Q: The target is a polyketide cyclase/dehydrase/lipid transport protein from Pseudonocardiaceae, and the binder is a nanobody. How does the starting design sit on it?

Target: MDEFLPKWDFNEVHRITIGAPREAVMRAAMEVTWSDVPLAQLLMKLTRNDMTTYRRILGDIKQLLGKDEQEIVFGGIGSPNGTPELDPPGSASFRAFAEPGCRKTVMNVRYEGGVLSTETRVKATDEKTRRDFRVYWLFIRYGSGFIRRAVLSAIRRRVRRDLRNHTRSEG

Starting nanobody: EVQLVESGGGLVQAGGSLRLSCAASGSISFILIMGWYRQAPGKQRVVVASISIFGFAIYSNSVKGRFTISRDNAKNTVYLQMNSLKPEDTAVYYCWLPDVLFQDYWGQGTQVTVSS

Predicted starting complex, target first:
């Protein structure tokens, strides 16, 4: 993750303990859907929100910057004047991007030492953008943090379910 | 692939009212925040109001007490009730929502013109 955005203006980290093989945890992270999140399902019912329940929460994110056996990193650039395109796509162009009036965001999922974590980092490309985003960041933290914790819990439940099903198939 | 469709703009006399609406469609994830920005000629796009899925709203100081943001979560639609309109409110109004990477999705914009 430091490879793509080593310095940031804002960050948020969430962690959950999952005692399971790394491959099973990382596979579950990429396969988890909104149908695996009971709180999201309840909230959809109560608010009548239209959500695509079969869409993979992380696995369908197209803005992949990098991946190894322990970590998957996504990244994007936002701007009030539209989303800039990276040319060529990839980590080198992402790292070099410095056009003013933009925000650079990275988000990972990482499994290490029995702990699954997600970190989001945001860096503004100029001071005005940083000041403007700070207000927005404070506004959205509660909702963003709440959902990210719910997703981590859903991954843990999915890992436990997948391992139970594998054990039954072998037994 | 989120699409935002705005409506409700137009020409109105100072002191009048308009109601903007914006419907989100397409490959919609769980939408925590929706909002409105505006852009006056020659200026940057600035926030007007935003609202969470739980109904908690934030307003810019220039519109507090005059504008009311609301949302219908079942329709993924956000509304902006604009009362006591002033010539200074003349702008293109944009519907907005962020994705999980804080990348912004924008509507096409709807013109609001307030004559004196």
């Amino acid at each position: 993750m430091d490879e793509f955005l080593p310095k940031w203006d804002f960050n948020e980290v969430h962690r959950i303990t999952i005692g399971a093989p790394r491959e099973a945890v990382m596979r579950a992270a990429m396969e988890v859907t909104w149908s695996d999140v009971p709180l999201a399902q309840l909230l959809m019912k109560l608010t009548r929100n239209d959500m695509t329940t079969y869409r993979r929460i992380l696995g369908d994110i197209k803005q992949l910057l990098g991946k190894d056996e322990q970590e998957i990193v996504f990244g994007g650039i936002g701007s009030p004047n539209g989303t800039p395109e990276l040319d060529p796509p990839g980590s080198a162009s992402f790292r070099a991007f410095a056009e003013p009036g933009c925000r650079k965001t990275v988000m990972n999922v990482r499994y290490e030492g029995g702990v699954l974590s997600t970190e989001t980092r945001v860096k503004a490309t100029d001071e005005k953008t940083r000041r403007d985003f700070r207000v927005y960041w404070l506004f959205i933290r509660y909702g963003s943090g709440f959902i990210r914790r719910a997703v981590l819990s859903a991954i843990r439940r999915r890992v436990r379910r997948d391992l139970r099903n594998h054990t039954r198939s072998e037994g | 692939e989120v699409q935002l469709v705005e409506s409700g703009g137009g020409l109105v006399q100072a002191g009048g009212s308009l109601r903007l609406s914006c419907a989100a469609s397409g490959s919609i994830s769980f939408i925590l925040i929706m909002g409105w920005y505006r852009q006056a000629p020659g200026k940057q796009r600035v926030v007007v109001a935003s609202i969470s899925i739980f109904g908690f709203a934030i307003y810019s100081n220039s519109v507090k007490g005059r504008f009311t943001i609301s949302r219908d979560n079942a329709k993924n639609t956000v509304y902006l009730q604009m009362n006591s309109l002033k010539p200074e409110d003349t702008a293109v109004y944009y519907c907005w929502l962020p994705d999980v990477l804080f990348q912004d999705y924008w509507g096409q914009g709807t013109q609001v013109t307030v004559s004196s």

A: All structures and binding outcomes here are computed predictions, not laboratory measurements. Residues are numbered sequentially along each chain, not by an antibody scheme.

In the binder's CDR3 loop, Leu101 lies against target Phe74 and Met107, Phe102 nestles among Val122, Trp137 and Ile140, and Asp104 forms a salt bridge with target Arg103. From CDR1, Phe30 meets target Trp34 and Leu43. From CDR2, Phe56 and Ile58 rest on target Phe139, while framework residues Arg45 and Trp106 touch target Pro80.

Q: What does S52L do in CDR2?

A: Predicted affinity stays about the same. Binder Ser52 only grazes target Phe139, and the larger leucine packs against that ring. Contacts also shift elsewhere, with binder Ile53 gaining target Thr47 and binder Leu101 losing Gln63 and Phe74, so gains and losses may cancel. The starting design remains the running best.

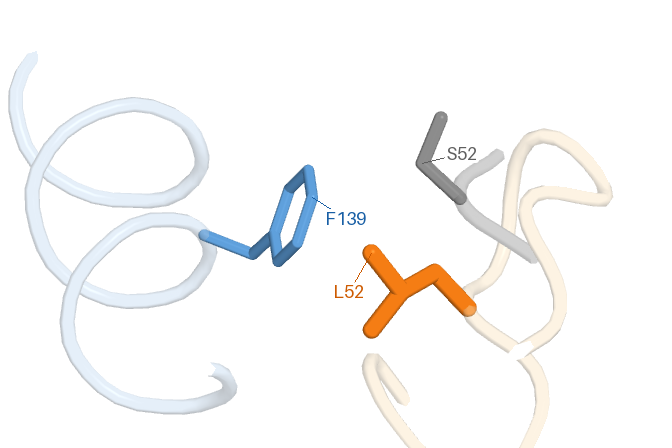
S52L beside target Phe139, with the old side chain in gray, the new one in orange and the target in blue. Only one of the repeated predictions is pictured each time, with dashes for its possible hydrogen bonds; the description keeps to bonds found in a majority of the models.

Q: And S52L+Q103F, which adds a CDR3 mutation?

A: This mutant comes out ahead in the prediction and becomes the running best. Binder Gln103 touches target Gly76 and hydrogen-bonds to the backbone of Ile77. Phenylalanine gives up that bond and lies against target Ile61, Phe74 and Gly75, a largely nonpolar patch that plausibly suits a ring. Leu52 has no lasting contact here. Since S52L alone changes little, Q103F probably supplies the gain, but both carry forward.

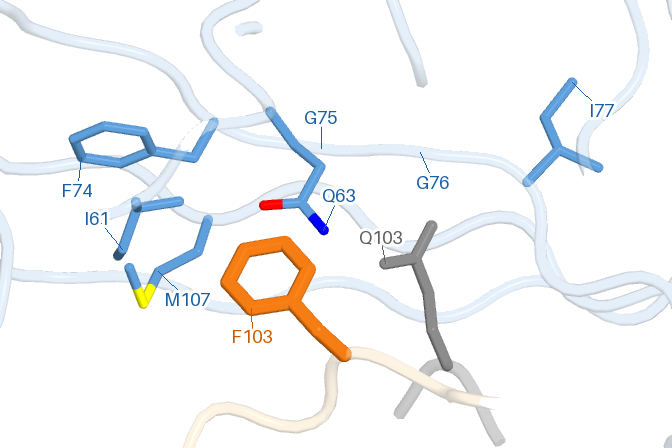
Q103F among target residues including Ile61, Phe74, Gly75 and Ile77.

Q: How does F30I fare in CDR1?

A: Predicted affinity rises, and F30I joins the running best. Binder Phe30 contacts target Trp34, Ala40, Leu43 and Met44, whereas isoleucine keeps just Trp34 and Met44. A compact hydrophobic side chain may fit more comfortably, though the contacts alone don't explain the gain.

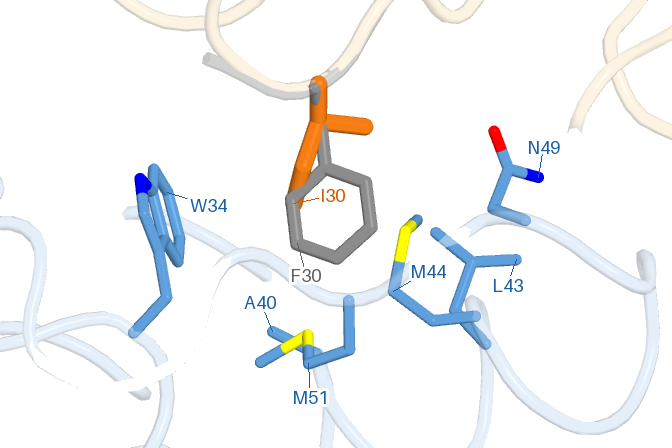
F30I with target residues including Trp34, Ala40, Leu43 and Met44.

Q: What about S29F next door?

A: It is expected to hurt, so Ser29 stays. The serine sits at the fringe of target Trp34 and Arg55, while phenylalanine presses against Trp34 and Ile61. Meanwhile, binder Asp104 stops packing against target Arg103. The bulky ring may gain local contact at the expense of the fit elsewhere.

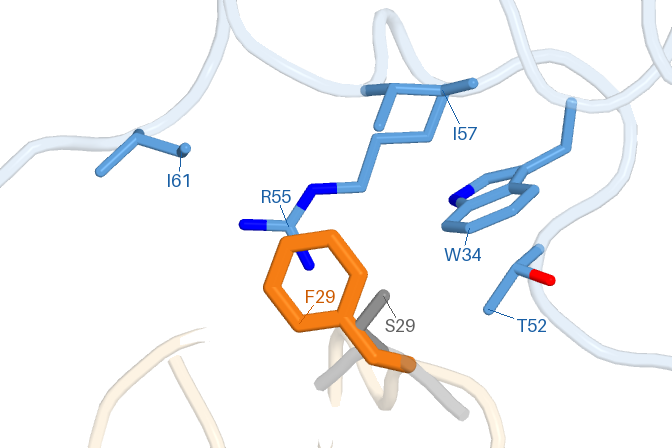
S29F near target Trp34, Arg55 and Ile61.

Q: Does I28L, also in CDR1, change anything?

A: The modelled interaction is essentially unchanged, and the mutation is not kept. Binder Ile28 hydrogen-bonds through its backbone to target Arg55. Leucine lacks that bond and only brushes Met51, Thr52 and Arg55, while binder Phe103 picks up target Met107. The bond seems either minor or compensated.

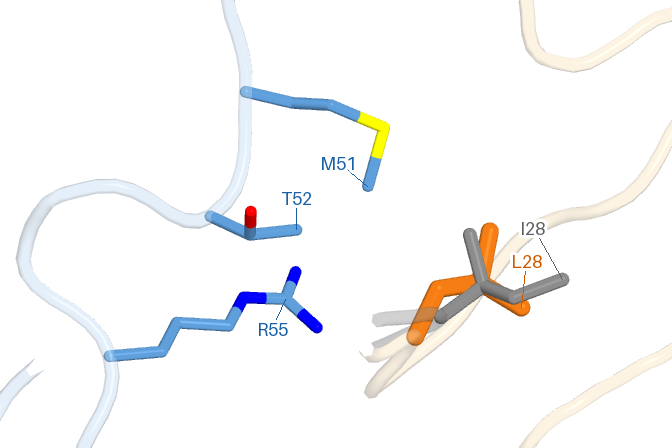
I28L alongside target Met51, Thr52 and Arg55.

Q: What happens with I33V, further along that loop?

A: It comes out level in the prediction, so Ile33 remains. Valine is a carbon smaller, yet it keeps isoleucine's contact with target Tyr136 and adds Ile140. Either branched hydrophobic residue appears to suit this helical surface.

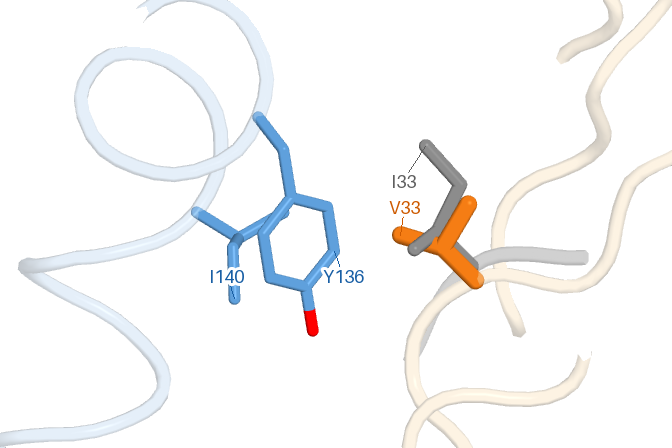
I33V next to target Tyr136 and Ile140.

Q: And the CDR1 pair S27T+I28E?

A: Predicted affinity falls, and both are dropped. Binder Ser27 skims target Arg55, whereas threonine finds no stable partner. Glu28 replaces the backbone hydrogen bond to Arg55 with packing and a salt bridge. Such a bridge may not repay the cost of stripping water from its charges, but the two mutations' effects cannot be separated.

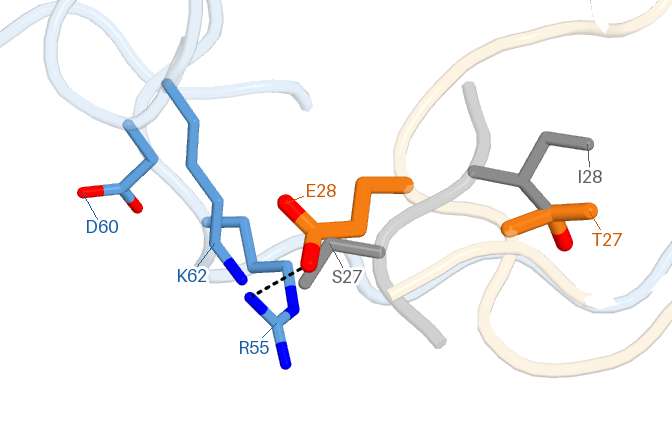
S27T+I28E with target Arg55, Asp60 and Lys62.

Q: Back in CDR3, what does F103N do?

A: The modelled interaction gets much weaker, so Phe103 stays. In the running best, that ring covers target Ile61, Gly75 and Gly76, while the small, polar asparagine hardly reaches Gln63. Glycines leave a strand's backbone open to a flat ring, and losing that cover probably matters. Binder Arg45 also loses its backbone hydrogen bond to target Lys128.

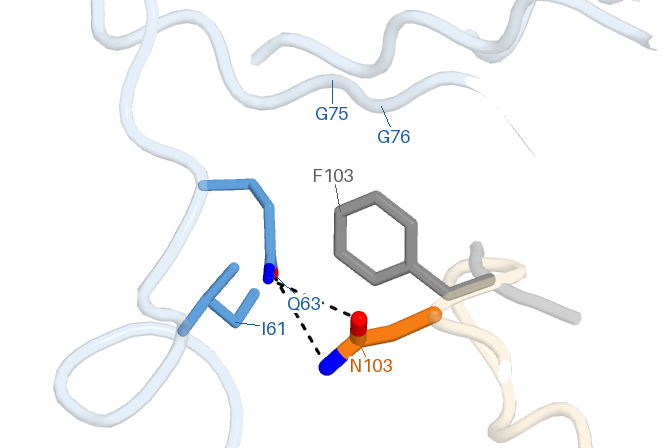
F103N facing target Ile61, Gln63, Gly75 and Gly76.

Q: How about two leucines in that loop, V100L+F103L?

A: The pair comes out behind in the prediction and is set aside. Binder Leu100 keeps valine's backbone hydrogen bond to target Arg148 but loses its packing against Trp34 and Ile147. Binder Leu103 touches target Gln63 and Gly76, giving up Ile61 and Gly75. Either mutation could be responsible. Since both remain hydrophobic, shape appears to matter too.

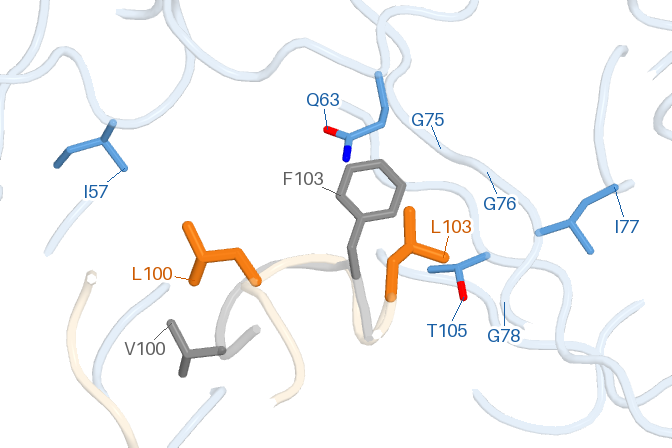
V100L+F103L among target residues including Ile57, Gln63, Gly75 and Gly76.

Q: What comes of G26T+F54H, spanning CDR1 and CDR2?

A: Predicted affinity falls sharply, and neither is kept. In the running best, binder Gly26 has no persistent contact and Phe54 rests on target Leu43 and Thr47. The mutant cannot be placed reliably, so its contacts are unknown. Histidine may be too polar for that helix, or CDR1 may need glycine's flexibility, but both ideas are conjecture.

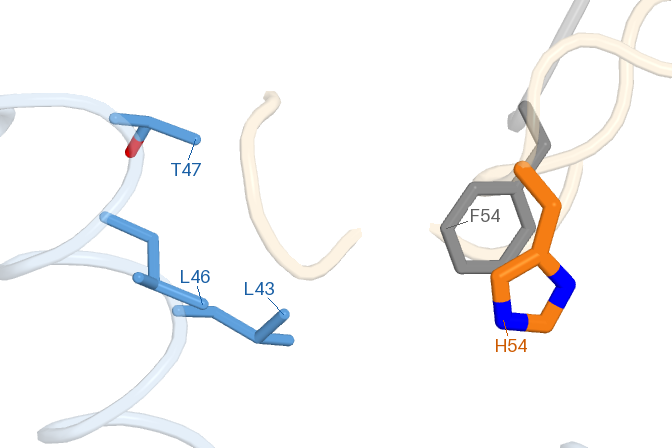
F54H with target Leu43, Leu46 and Thr47.

Q: And L101F+F102G, which shifts a ring along CDR3?

A: Predicted affinity holds steady, leaving the running best as it is. Binder Leu101 and Phe102 make only glancing contacts in that design. The new Phe101 packs against target Trp34, Ile57, Leu58, Ile61 and Met107, and its backbone hydrogen-bonds to Arg148. The backbone of Gly102 bonds to target Thr105. A gain at one position could be masking a loss at the other.

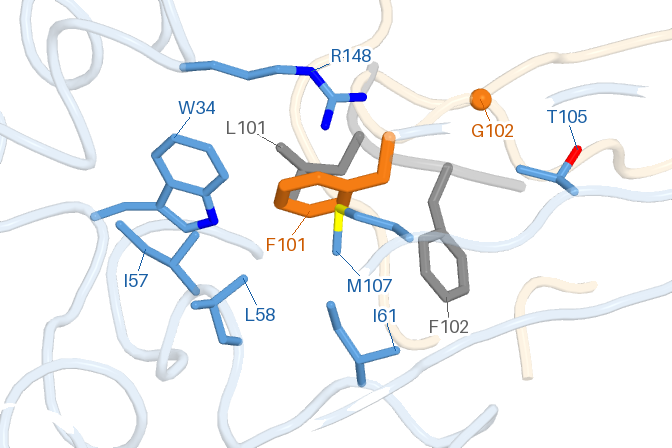
L101F+F102G with target residues including Trp34, Ile57, Ile61, Thr105 and Met107.

Q: Where does S29N+L101Y land?

A: It roughly ties with the running best in the prediction and is not adopted. Both binder positions go from light touches to closer contact. Asn29 hydrogen-bonds to target Trp34, Arg55 and the backbone of Ile57, while Tyr101 lies against Ile57, Leu58, Met107 and Arg148. The cost of burying polar groups may offset these additions. Binder Asp104 also loses its packing against target Arg103, so that loss need not signal a setback.

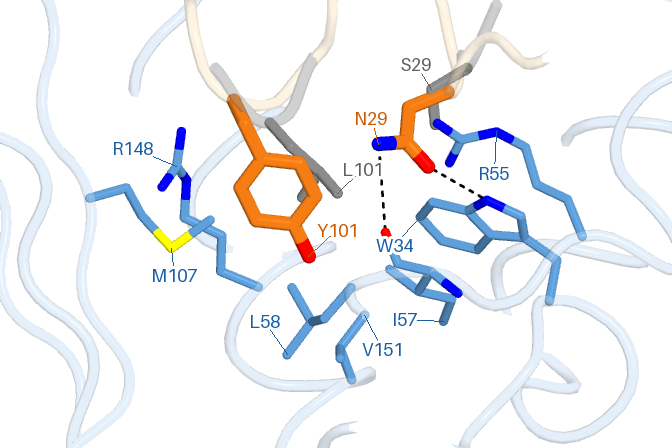
S29N+L101Y near target Trp34, Arg55, Ile57, Leu58 and Met107.

Q: What does V100M do in CDR3?

A: It is expected to hurt badly, and Val100 stays. Methionine retains valine's contacts with target Trp34 and Ile147 and the backbone bond to Arg148, so local contacts don't explain the drop. Elsewhere, binder Leu32, Ile33 and Arg45 lose contacts with target Ile140, Tyr136 and Lys128, respectively. Perhaps the longer side chain nudges the nanobody out of position.

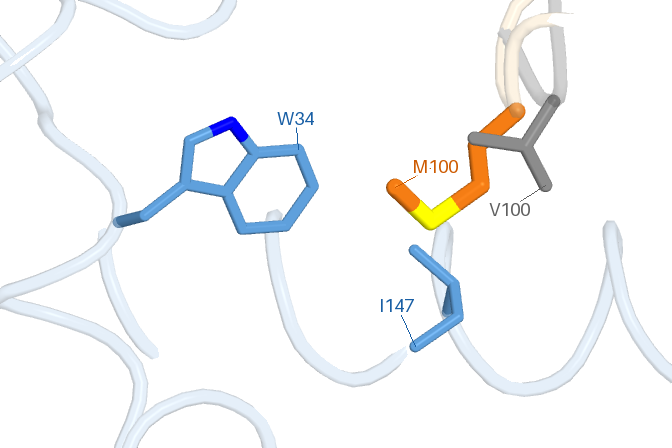
V100M beside target Trp34 and Ile147.

Q: How does W96Y+L101I compare, in the same loop?

A: This mutant comes out far behind in the prediction and is discarded. Binder Tyr96 touches target Tyr136 just as tryptophan does, and Ile101 turns leucine's loose contacts into packing against Ile61 and Met107. Binder Trp106 loses target Ser79, among other shifts. The smaller ring or isoleucine's branching near the backbone might reshape CDR3, but neither is tested alone.

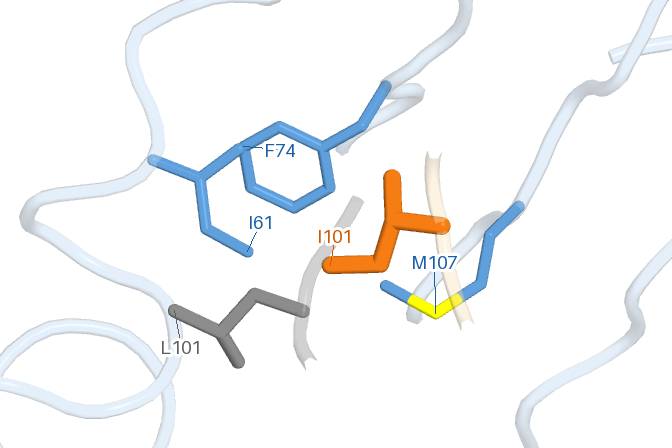
L101I with target Ile61, Phe74 and Met107, the old binder superimposed on the new pose.

Q: And P98V+L101F, also in CDR3?

A: The modelled interaction gets much stronger, making this the running best. Binder Pro98 rests on target Tyr136, whereas valine merely grazes Arg103. Phe101 replaces the loosely placed leucine and settles against target Ile57, Ile61 and Met107. In CDR2, Ser50 gains target Tyr136, and Leu52 and Phe56 gain Phe139. Removing proline's backbone constraint may help the ring seat in a hydrophobic patch, but neither mutation can be credited separately.

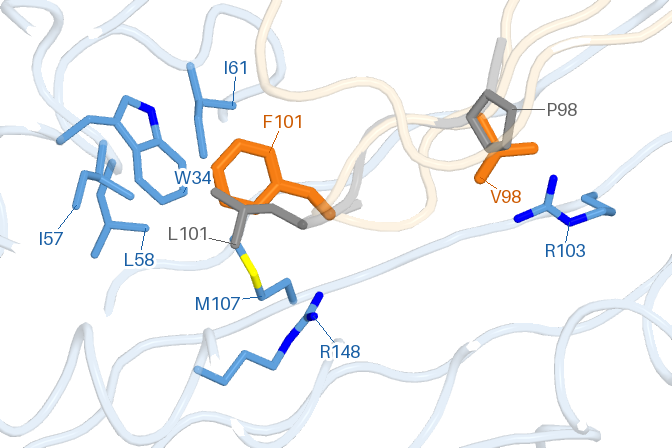
P98V+L101F among target residues including Ile57, Ile61, Arg103 and Met107.

Q: What about S27A+F56M, in CDR1 and CDR2?

A: Predicted affinity barely moves, so neither carries forward. Binder Ala27, like serine, only skims target Arg55 and Lys62. Met56 preserves phenylalanine's contact with target Phe139, suggesting that a flexible hydrophobic chain can stand in for the ring.

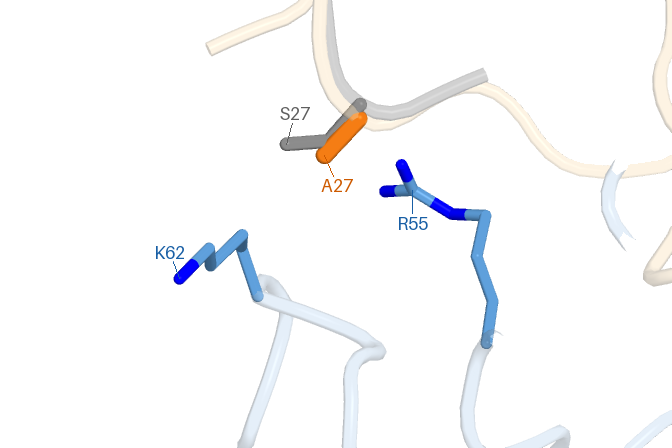
S27A near target Arg55 and Lys62.

Q: Which design is best overall?

A: The one carrying F30I+S52L+P98V+L101F+Q103F. It comes out far ahead of the start in the prediction, with a confidently modelled interface.

Final nanobody: EVQLVESGGGLVQAGGSLRLSCAASGSISIILIMGWYRQAPGKQRVVVASILIFGFAIYSNSVKGRFTISRDNAKNTVYLQMNSLKPEDTAVYYCWLVDVFFFDYWGQGTQVTVSS

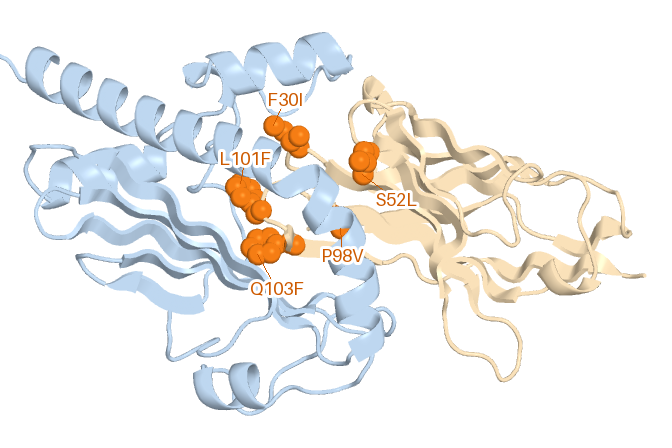
The whole final complex, with the target in pale blue, the binder in pale orange and the side chains that differ from the start as orange spheres.

Q: What does this target want from a binder?

A: The predictions favor an aromatic run in CDR3. Binder Phe101 meets target Ile57, Ile61 and Met107, and Phe103 covers the strand at Phe74 and Gly75. Between them, Phe102 sits against target Val122, Trp137 and Ile140, its backbone hydrogen-bonded to Arg103 and Thr105. Compact Val100 suits target Trp34 and Ile147, Val98 is favored together with Phe101, and acidic Asp104 pairs with target Arg103.

Around that core, the predictions favor hydrophobic support. Binder Ile30 rests on target Trp34, Ile53 and Phe54 on target Leu43 and Thr47, Ile33 and Trp96 on target Tyr136, and Leu52, Phe56 and Ile58 on target Phe139.

They argue against a longer side chain at binder position 100, a small polar one at 103 and a bulky ring at 29. G26T+F54H, W96Y+L101I and S27T+I28E are disfavored as pairs. Extra hydrogen bonds or a salt bridge near target Arg55 bring no predicted gain in these mutants, so well-fitted nonpolar side chains look the more promising choice.